Engineer: The target is the protein-export protein SecB from Pseudomonadota: MTDTTADAANEAPNYGITINAQYVKDLSFENPNFLAAMQPKSQAPEVQINLGVRANSVGQDSYEVILDVRAQAGREDKVDFLIELAYAGVFTLTGIPPEHLEPVLFIEGPRLLFPFARAIVADVTRDGGFPPLMLNPIDFVDLFRRRQAEVAQNADSATSTVN

The starting nanobody, numbered sequentially along its chain, is: QVQLQESGGGLVQAGGSLRLSCTVSGRTFNIDAMGWFRQAAGKGREFVAAMNWPSGRTYHTDSVKGRFTISKDSAKNTMYLQMNSLKPEDTAVYYCAHSEEIDLLSLFSPDVNWGQGTQVTVSS

Predicted structure:
């Protein structure tokens, strides 16, 4: 008796997303004032977080999705730390209609990458001697909608960036 | 490095049509976002139309919507701009723009690759 059903079930078309690779594409951590940052203070440092998503084709229905995270902690005139992370995954899309491509790449892809990026940020800040920075959940639907609206705003402006 | 070759410009009477082409060659994995910009004499470069290459989603600025149509031929790595009902105010140098990022917003980035431009002149 040959069990070929397991192979078929593993390859059953479930119009989905396959993660072929995940990796740190780029990471920098700056800790320029650690000794000063350890002095007693009357208030907690402010943390500024910026997130972005990029994507590009890599052939054969496969795409690199990159989650960019920039986090800076400090007080008005002093930086405690700066971390910049580009965390990437290579995704293959099966059975995804063209009109759904962008929501998958800019919403679903980053959702799948975010827990790993969150863990890296927490680990690096902890190893930097600070309390681990735990990123809050992100509304990637809202982020995607705002990016689409920016296209219309830029299209209405006269821009001359060519030299 | 990526190279963009525009063609199809020229002189045409008002109400006429032209089709511009832009062929992408050189070192690139894919064509992910492409667009057309134009620059009239003495003015800044302005956006005309764009296409998200993998999805086929397009965006046209209001002044050309209904008259200009952006399209592609993936086998030839070529984008087109079909320009109908041309007006004298459409007179400009038309530039092809290319980005390896899927998001159309990337065409407004400093990292955009530009073609050399092709002159379109619409006489009244």
């Amino acid at each position: 008796m040959t069990d070929t059903t397991a192979d078929a079930a593993n390859e059953a078309p479930n119009y989905g997303i396959t993660i072929n690779a995940q990796y740190v594409k780029d990471l920098s951590f700056e800790n320029p004032n650690f000794l000063a940052a350890m002095q007693p203070k009357s208030q907690a440092p402010e943390v500024q977080i910026n997130l972005g998503v990029r994507a590009n084709s890599v052939g054969q229905d496969s795409y690199e999705v990159i989650l960019d995270v920039r986090a800076q902690a400090g007080r008005e005139d002093k930086v405690d730390f700066l971390i910049e992370l580009a965390y990437a995954g290579v995704f293959t899309l099966t059975g995804i209609p063209p009109e759904h491509l962008e929501p998958v790449l800019f919403i679903e892809g980053p959702r799948l990458l975010f827990p790993f990026a969150r863990a890296i940020v927490a680990d690096v800040t902890r190893d930097g001697g600070f309390p681990p920075l735990m990123l809050n959940p992100i509304d990637f639907v809202d982020l995607f909608r705002r990016r689409q609206a920016e296209v219309a705003q830029n299209a209405d402006s006269a821009t001359s960036t060519v030299n | 490095q990526v190279q963009l070759q525009e063609s199809g410009g020229g002189l045409v009477q008002a109400g006429g049509s032209l089709r511009l082409s832009c062929t992408v060659s050189g070192r690139t994995f894919n064509i992910d976002a492409m667009g057309w910009f134009r620059q009239a004499a003495g003015k800044g470069r302005e956006f005309v139309a764009a296409m998200n290459w993998p999805s086929g989603r397009t965006y046209h600025t209001d002044s050309v919507k209904g008259r200009f149509t952006i399209s592609k031929d993936s086998a030839k790595n070529t984008m087109y701009l079909q320009m109908n009902s041309l007006k004298p105010e459409d007179t400009a140098v038309y530039y092809c723009a290319h980005s390896e990022e899927i998001d159309l917003l990337s065409l407004f980035s400093p990292d955009v690759n530009w073609g050399q431009g092709t002159q379109v002149t619409v006489s009244s």

Analyst: Every structure and binding effect discussed here is predicted by computation, not measured.

Engineer: The first variant takes asparagine 30 to serine and isoleucine 31 to proline in CDR1, and isoleucine 102 to leucine in CDR3. What happens?

Analyst: Asn30 rests on the target's Ser57, and Ile31 has no steady partner. Ile102 pairs its backbone with the target's Ala55 and packs against Asn56, Tyr63 and Phe106. The variant ranks better and becomes the running best. Leu102 keeps those contacts, Ser30 and Pro31 graze Ser57, and the binder's Phe29 gains the target's Val58 and Gly59. CDR1 may sit better, but no replacement can be credited alone.

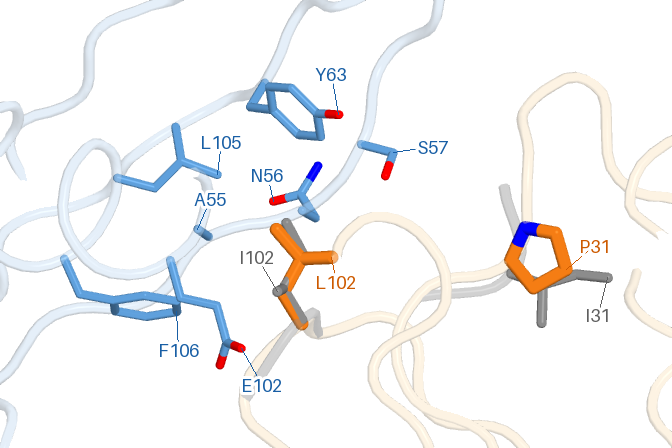
Isoleucine 102 to leucine and isoleucine 31 to proline near the target's Ala55, Ser57 and Phe106, with old side chains gray, new ones orange and target residues blue. Throughout, dashed lines are the polar contacts of just the one model drawn; the text counts only contacts that most of the models share.

Engineer: What about serine 30 to glutamine with serine 55 to threonine? Ser30 grazes the target's Ser57, and Ser55 in CDR2 hydrogen-bonds to its Glu102.

Analyst: This is expected to be a much weaker binder. Gln30 makes only light contact, while Thr55 packs against the target's Pro98, Leu101 and Glu102 without the hydrogen bond, a possible cause.

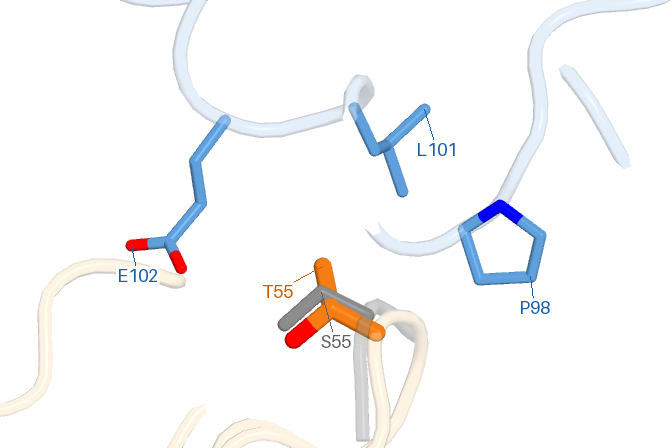
Serine 55 to threonine beside the target's Pro98, Leu101 and Glu102.

Engineer: And arginine 57 to leucine, at the CDR2 residue that forms a salt bridge with the target's Glu102?

Analyst: It ranks far worse. Leu57 still touches Glu102, but the bridge goes, as does the hydrogen bond from the binder's Ser55. A greasy side chain probably leaves that carboxylate short of polar partners.

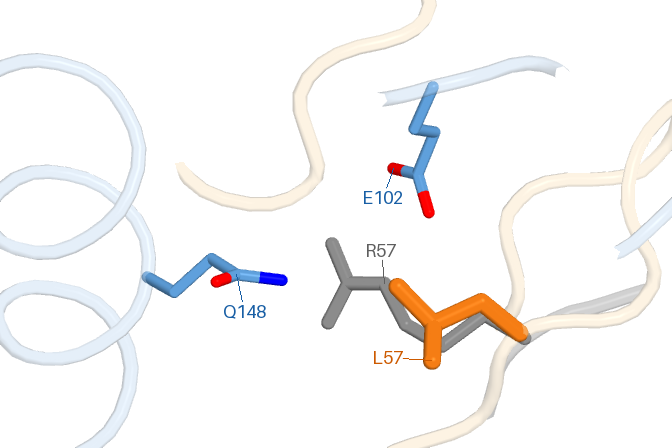
Arginine 57 to leucine near the target's Glu102 and Gln148.

Engineer: Suppose we take tyrosine 59 to serine and leucine 104 to asparagine. Tyr59 in CDR2 lies against the target's Val151 and Ala152, and Leu104 in CDR3 brushes Val151.

Analyst: The variant ranks far worse, with no reliable placement on the target. Both replacements remove nonpolar surface facing that helix, which may be why.

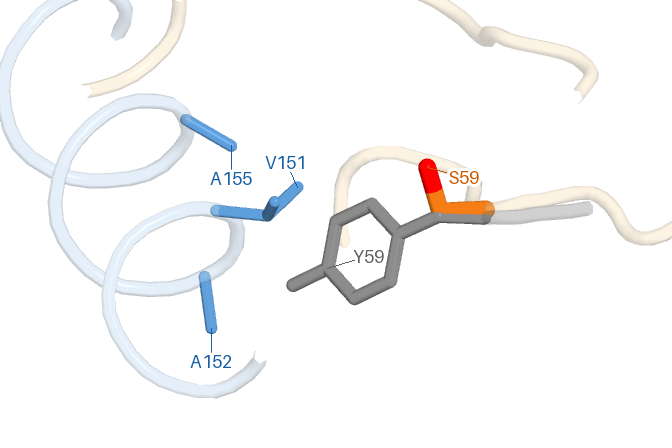
Tyrosine 59 to serine, overlaid near the target's Val151, Ala152 and Ala155.

Engineer: Next come phenylalanine 29 to arginine, leucine 105 to phenylalanine and phenylalanine 108 to tyrosine. Phe29 covers the target's Val58 and Gly59, while Leu105 and Phe108 in CDR3 line its helix between Arg147 and Ala155.

Analyst: A much weaker binder is expected, and it docks differently. Arg29 has no steady contact, and both new rings settle around the target's His100 and Val104. Fresh contacts evidently need not make up for the original fit.

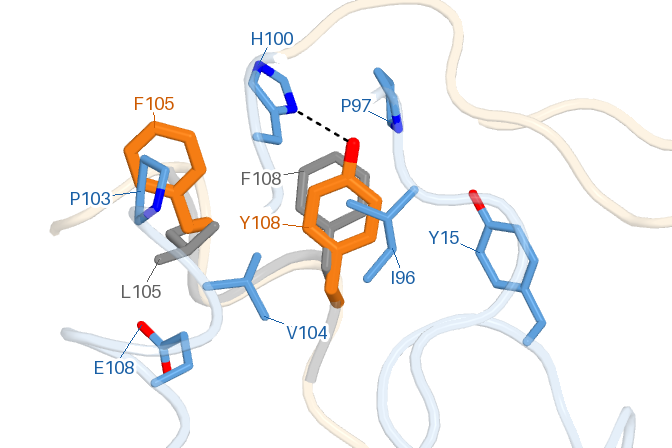
Phenylalanine 108 to tyrosine and leucine 105 to phenylalanine near the target's Ile96, His100 and Val104.

Engineer: What of serine 30 to asparagine alone, where the serine just skims the target's Ser57?

Analyst: That ranks far worse and yields no dependable pose. The contacts don't explain it, especially as the starting design has Asn30.

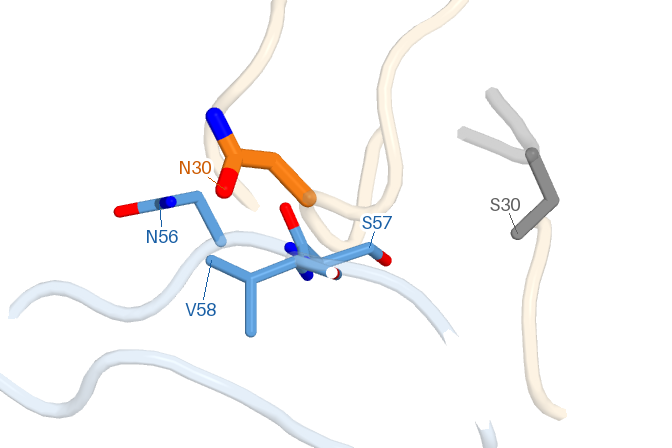
Serine 30 to asparagine, overlaid near the target's Asn56, Ser57 and Val58.

Engineer: How does leucine 102 to phenylalanine fare? The leucine sits among the target's Ala55, Asn56, Tyr63 and Phe106.

Analyst: Far worse, in the ranking. The ring keeps the backbone pairing and reaches the target's Leu101, Glu102 and Leu105, but the binder's Asn52 loses its hydrogen bond to Glu102. The extra bulk probably disturbs neighboring CDR2.

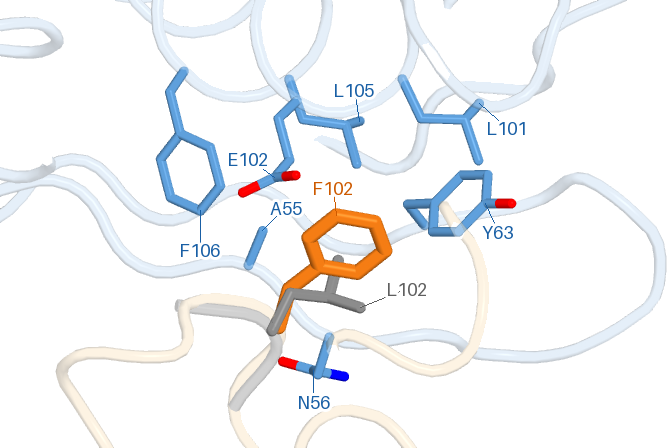
Leucine 102 to phenylalanine among the target's Tyr63, Glu102, Leu105 and Phe106.

Engineer: And aspartate 32 to asparagine? This CDR1 residue touches the target's Asn56 and hydrogen-bonds to both backbone and side chain of its Ser57.

Analyst: The variant is expected to be a stronger binder and becomes the running best. Asn32 keeps those bonds, and the binder's Phe29 and Glu46 gain the target's Ser57 and Thr159, respectively. A neutral amide may be cheaper to bury than a charge.

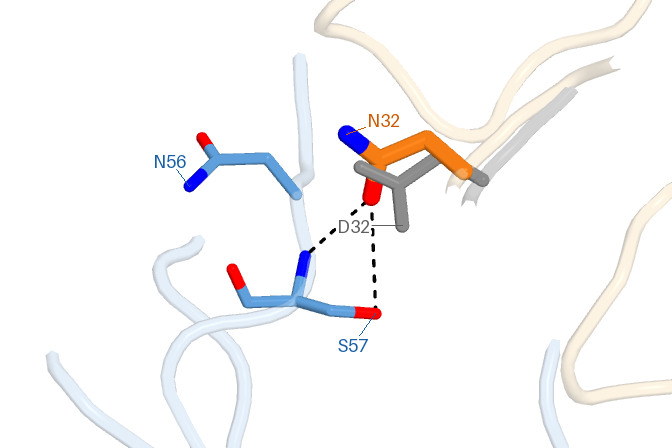
Aspartate 32 to asparagine beside the target's Asn56 and Ser57.

Engineer: What about proline 110 to glycine, at a CDR3 position with no steady target contact?

Analyst: The ranking is essentially unchanged, so Pro110 stays. Gly110 merely brushes the target's terminal Asn163, suggesting a peripheral position.

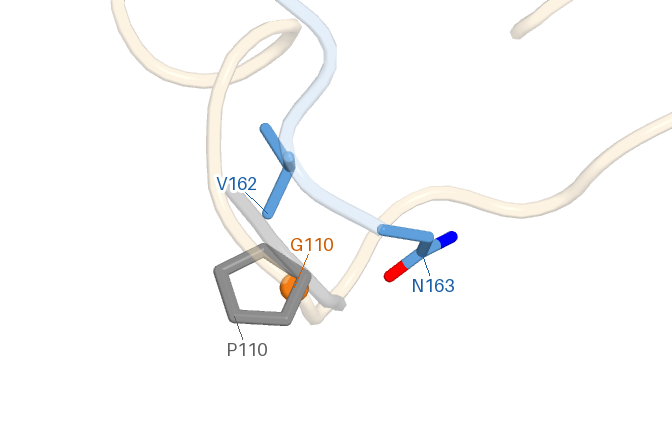
Proline 110 to glycine near the target's Val162 and Asn163.

Engineer: Consider glutamate 101 to tryptophan with leucine 105 to alanine. Glu101 leans on the target's Arg54, and Leu105 on its Glu150, Val151 and Asn154.

Analyst: This ranks better and is the new running best. Trp101 spreads over the target's Arg54, Ala55, Asn56 and Ile66. Ala105 touches its Arg147, and the binder's Phe108 picks up Val151. A broad ring plausibly suits the strand surface, though the replacements aren't separated.

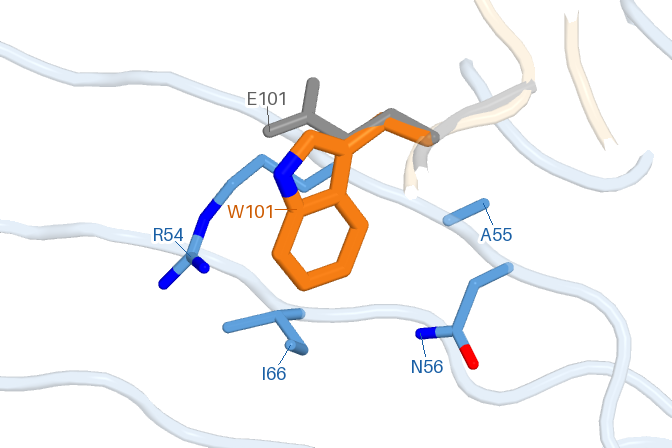
Glutamate 101 to tryptophan by the target's Arg54, Ala55, Asn56 and Ile66.

Engineer: Now phenylalanine 29 to tyrosine, aspartate 103 to glutamine and phenylalanine 108 to proline. Phe29 covers the target's Ser57 to Gly59, Asp103 touches its Phe106 and pairs with Arg147, and Phe108 meets its Val151 and Asn154.

Analyst: Expect a much weaker binder, with no trustworthy pose. Losing the salt bridge or replacing a CDR3 ring with backbone-constraining proline could each contribute.

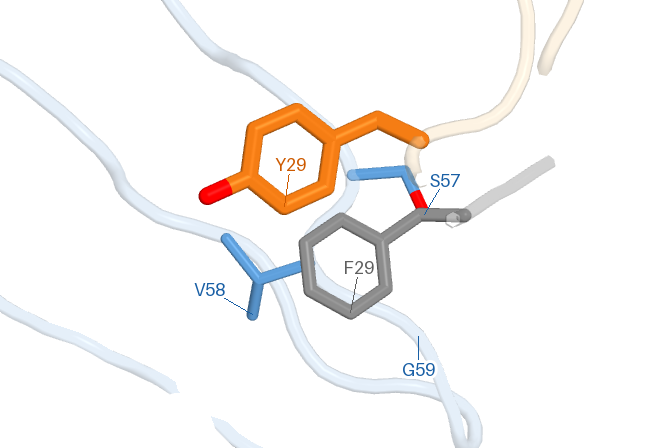
Phenylalanine 29 to tyrosine near the target's Ser57, Val58 and Gly59.

Engineer: What follows from asparagine 52 to aspartate with leucine 102 to glutamate? Asn52 hydrogen-bonds to the target's Glu102, and Leu102 nestles by its Tyr63 and Phe106.

Analyst: The variant ranks far worse and shifts pose, leaving neither new residue a steady contact. In the original pose, one acid would face another and the second would enter a largely nonpolar site, both probably costly.

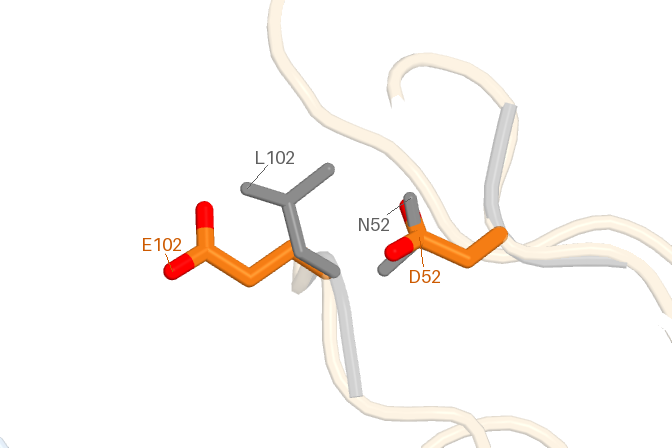
Leucine 102 to glutamate and asparagine 52 to aspartate, with no target residue close enough to draw.

Engineer: And tyrosine 59 to lysine with aspartate 103 to isoleucine? Tyr59 covers the target's Val151 and Ala152, and Asp103 pairs with its Arg147.

Analyst: That ranks worse. Lys59 retains only Val151, while Ile103 touches the target's Phe106 and Arg147 without a salt bridge. Either loss could be responsible.

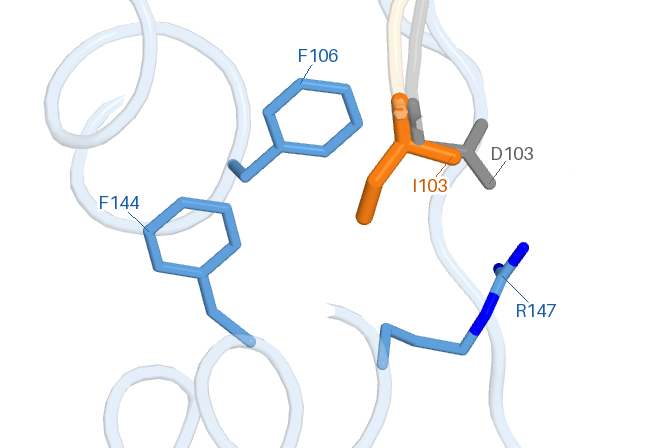
Aspartate 103 to isoleucine near the target's Phe106, Phe144 and Arg147.

Engineer: What about serine 30 to asparagine, tryptophan 101 to glutamate and leucine 102 to isoleucine? Ser30 skims the target's Ser57, Trp101 covers its strands, and Leu102 reaches its Tyr63 and Phe106.

Analyst: These returns to starting residues give what is expected to be a weaker binder. Asn30 still skims Ser57, Glu101 keeps only Arg54, and Ile102 misses Tyr63. Reduced packing is a plausible cause.

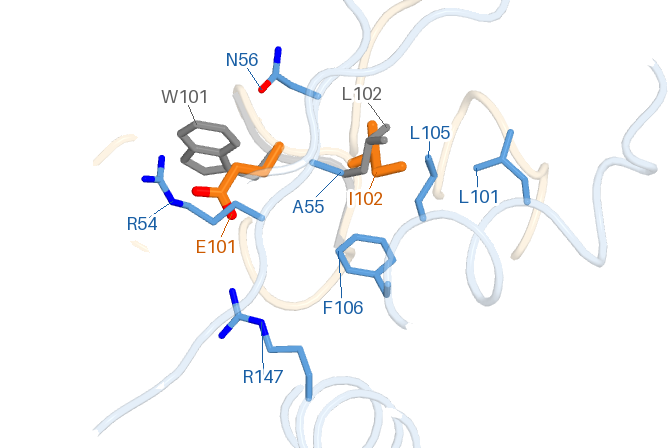
Leucine 102 to isoleucine and tryptophan 101 to glutamate near the target's Arg54, Ala55 and Phe106.

Engineer: Take phenylalanine 29 to tyrosine, serine 30 to alanine and arginine 57 to glutamine. The first two lie by the target's Ser57, and Arg57 bridges to its Glu102.

Analyst: It ranks about level, so the running best stands. Tyr29 and Ala30 preserve their contacts. Gln57 touches Glu102 without a salt bridge, and the binder's Asn52 loses its hydrogen bond. The bridge therefore seems dispensable here, perhaps because glutamine, unlike leucine, is polar.

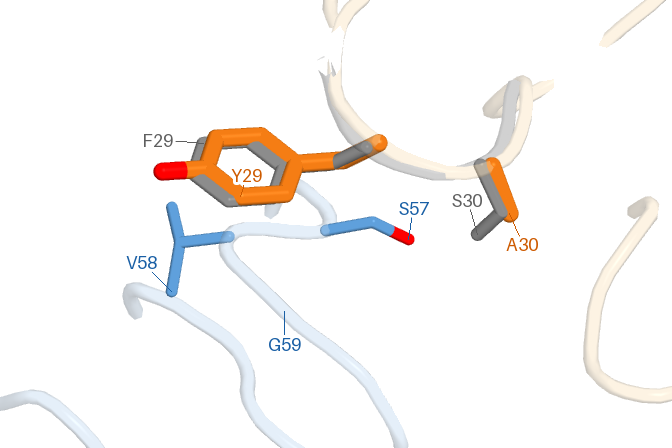
Phenylalanine 29 to tyrosine and serine 30 to alanine by the target's Ser57, Val58 and Gly59.

Engineer: How about asparagine 32 to serine, tryptophan 101 to threonine and leucine 102 to tryptophan? Asn32 bonds to the target's Ser57, and the other two pack around its Ala55.

Analyst: The prediction is a much weaker binder. Ser32 loses steady contact and Thr101 only grazes the strand. Trp102 reaches further, but the binder's Pro54 comes off the target's Tyr63 and Leu101. As with phenylalanine, crowding may contribute.

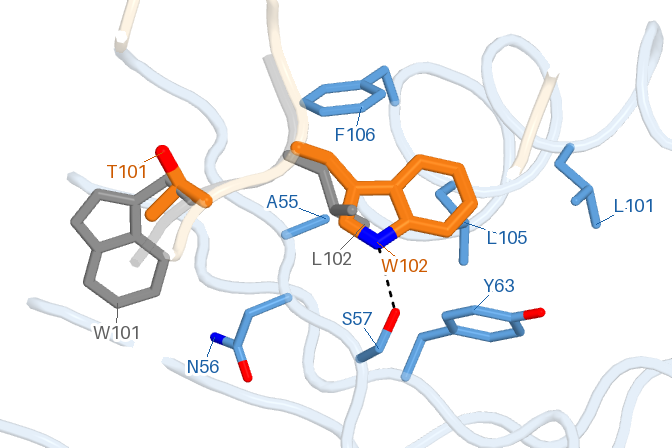
Leucine 102 to tryptophan and tryptophan 101 to threonine near the target's Ala55, Tyr63 and Leu101.

Engineer: And glutamate 100 to lysine, at a CDR3 residue lightly touching the target's Ala55 and Asn56?

Analyst: There is no real change in rank, and Glu100 stays. Lys100 touches just as lightly, so charge seems unimportant here.

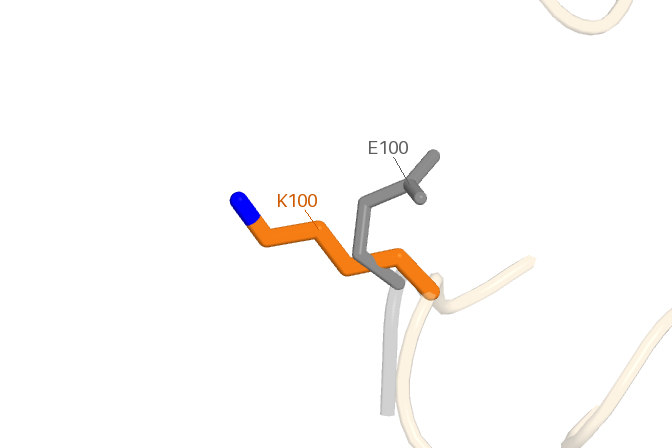
Glutamate 100 to lysine, with no target residue close enough to draw.

Engineer: What about serine 55 to glutamate with tyrosine 59 to aspartate? Ser55 touches the target's Leu101 and bonds to its Glu102, while Tyr59 lies on its Val151 and Ala152.

Analyst: The variant ranks far worse and docks differently. Glu55 has no steady partner, and Asp59 bonds to the target's His100 but sits near its like-charged Glu99. Repulsion from Glu102 and lost ring packing probably disfavor the original pose.

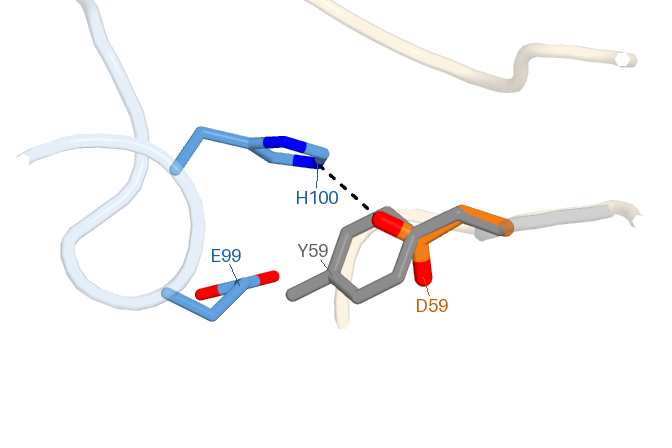
Tyrosine 59 to aspartate near the target's Glu99 and His100.

Engineer: Which design comes out best?

Analyst: The one carrying Ser30, Pro31, Asn32, Trp101, Leu102 and Ala105. It ranks far better than the start and has a confidently predicted interface: QVQLQESGGGLVQAGGSLRLSCTVSGRTFSPNAMGWFRQAAGKGREFVAAMNWPSGRTYHTDSVKGRFTISKDSAKNTMYLQMNSLKPEDTAVYYCAHSEWLDLASLFSPDVNWGQGTQVTVSS

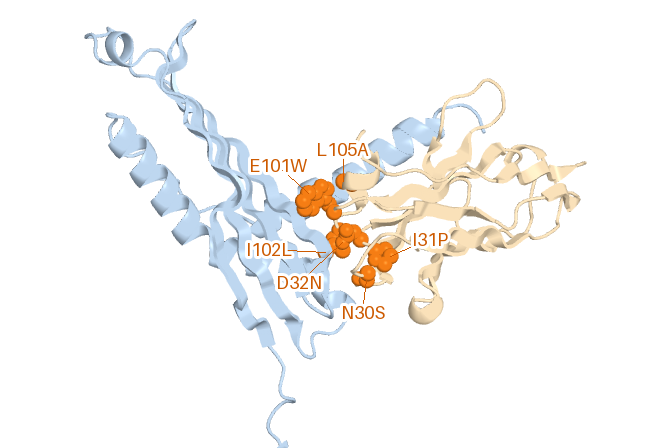
The whole final complex, with the target pale blue, the binder pale orange and side chains that differ from the start as orange spheres.

Engineer: So what does this target want?

Analyst: Along the target's strand from Arg54 to Gly59, the predictions favor binder residues with an aromatic ring at 29, a neutral hydrogen-bonding amide at 32 and a broad ring at 101. Leucine suits binder position 102, pairing with the target's Ala55 backbone and packing against its Tyr63 and Phe106.

Around the target's Glu102, they favor polar binder residues: Asn52, Ser55 and Arg57, with glutamine apparently tolerated at 57. Along the helix bearing the target's Arg147 and Val151, they favor the binder's Asp103 for the salt bridge and Tyr59 and Phe108 for packing, with alanine sufficient at 105. Much of this rests on combined replacements.

They disfavor acids or leucine facing the target's Glu102, large rings or a charge at binder position 102, and stripping nonpolar cover from the target's Val151.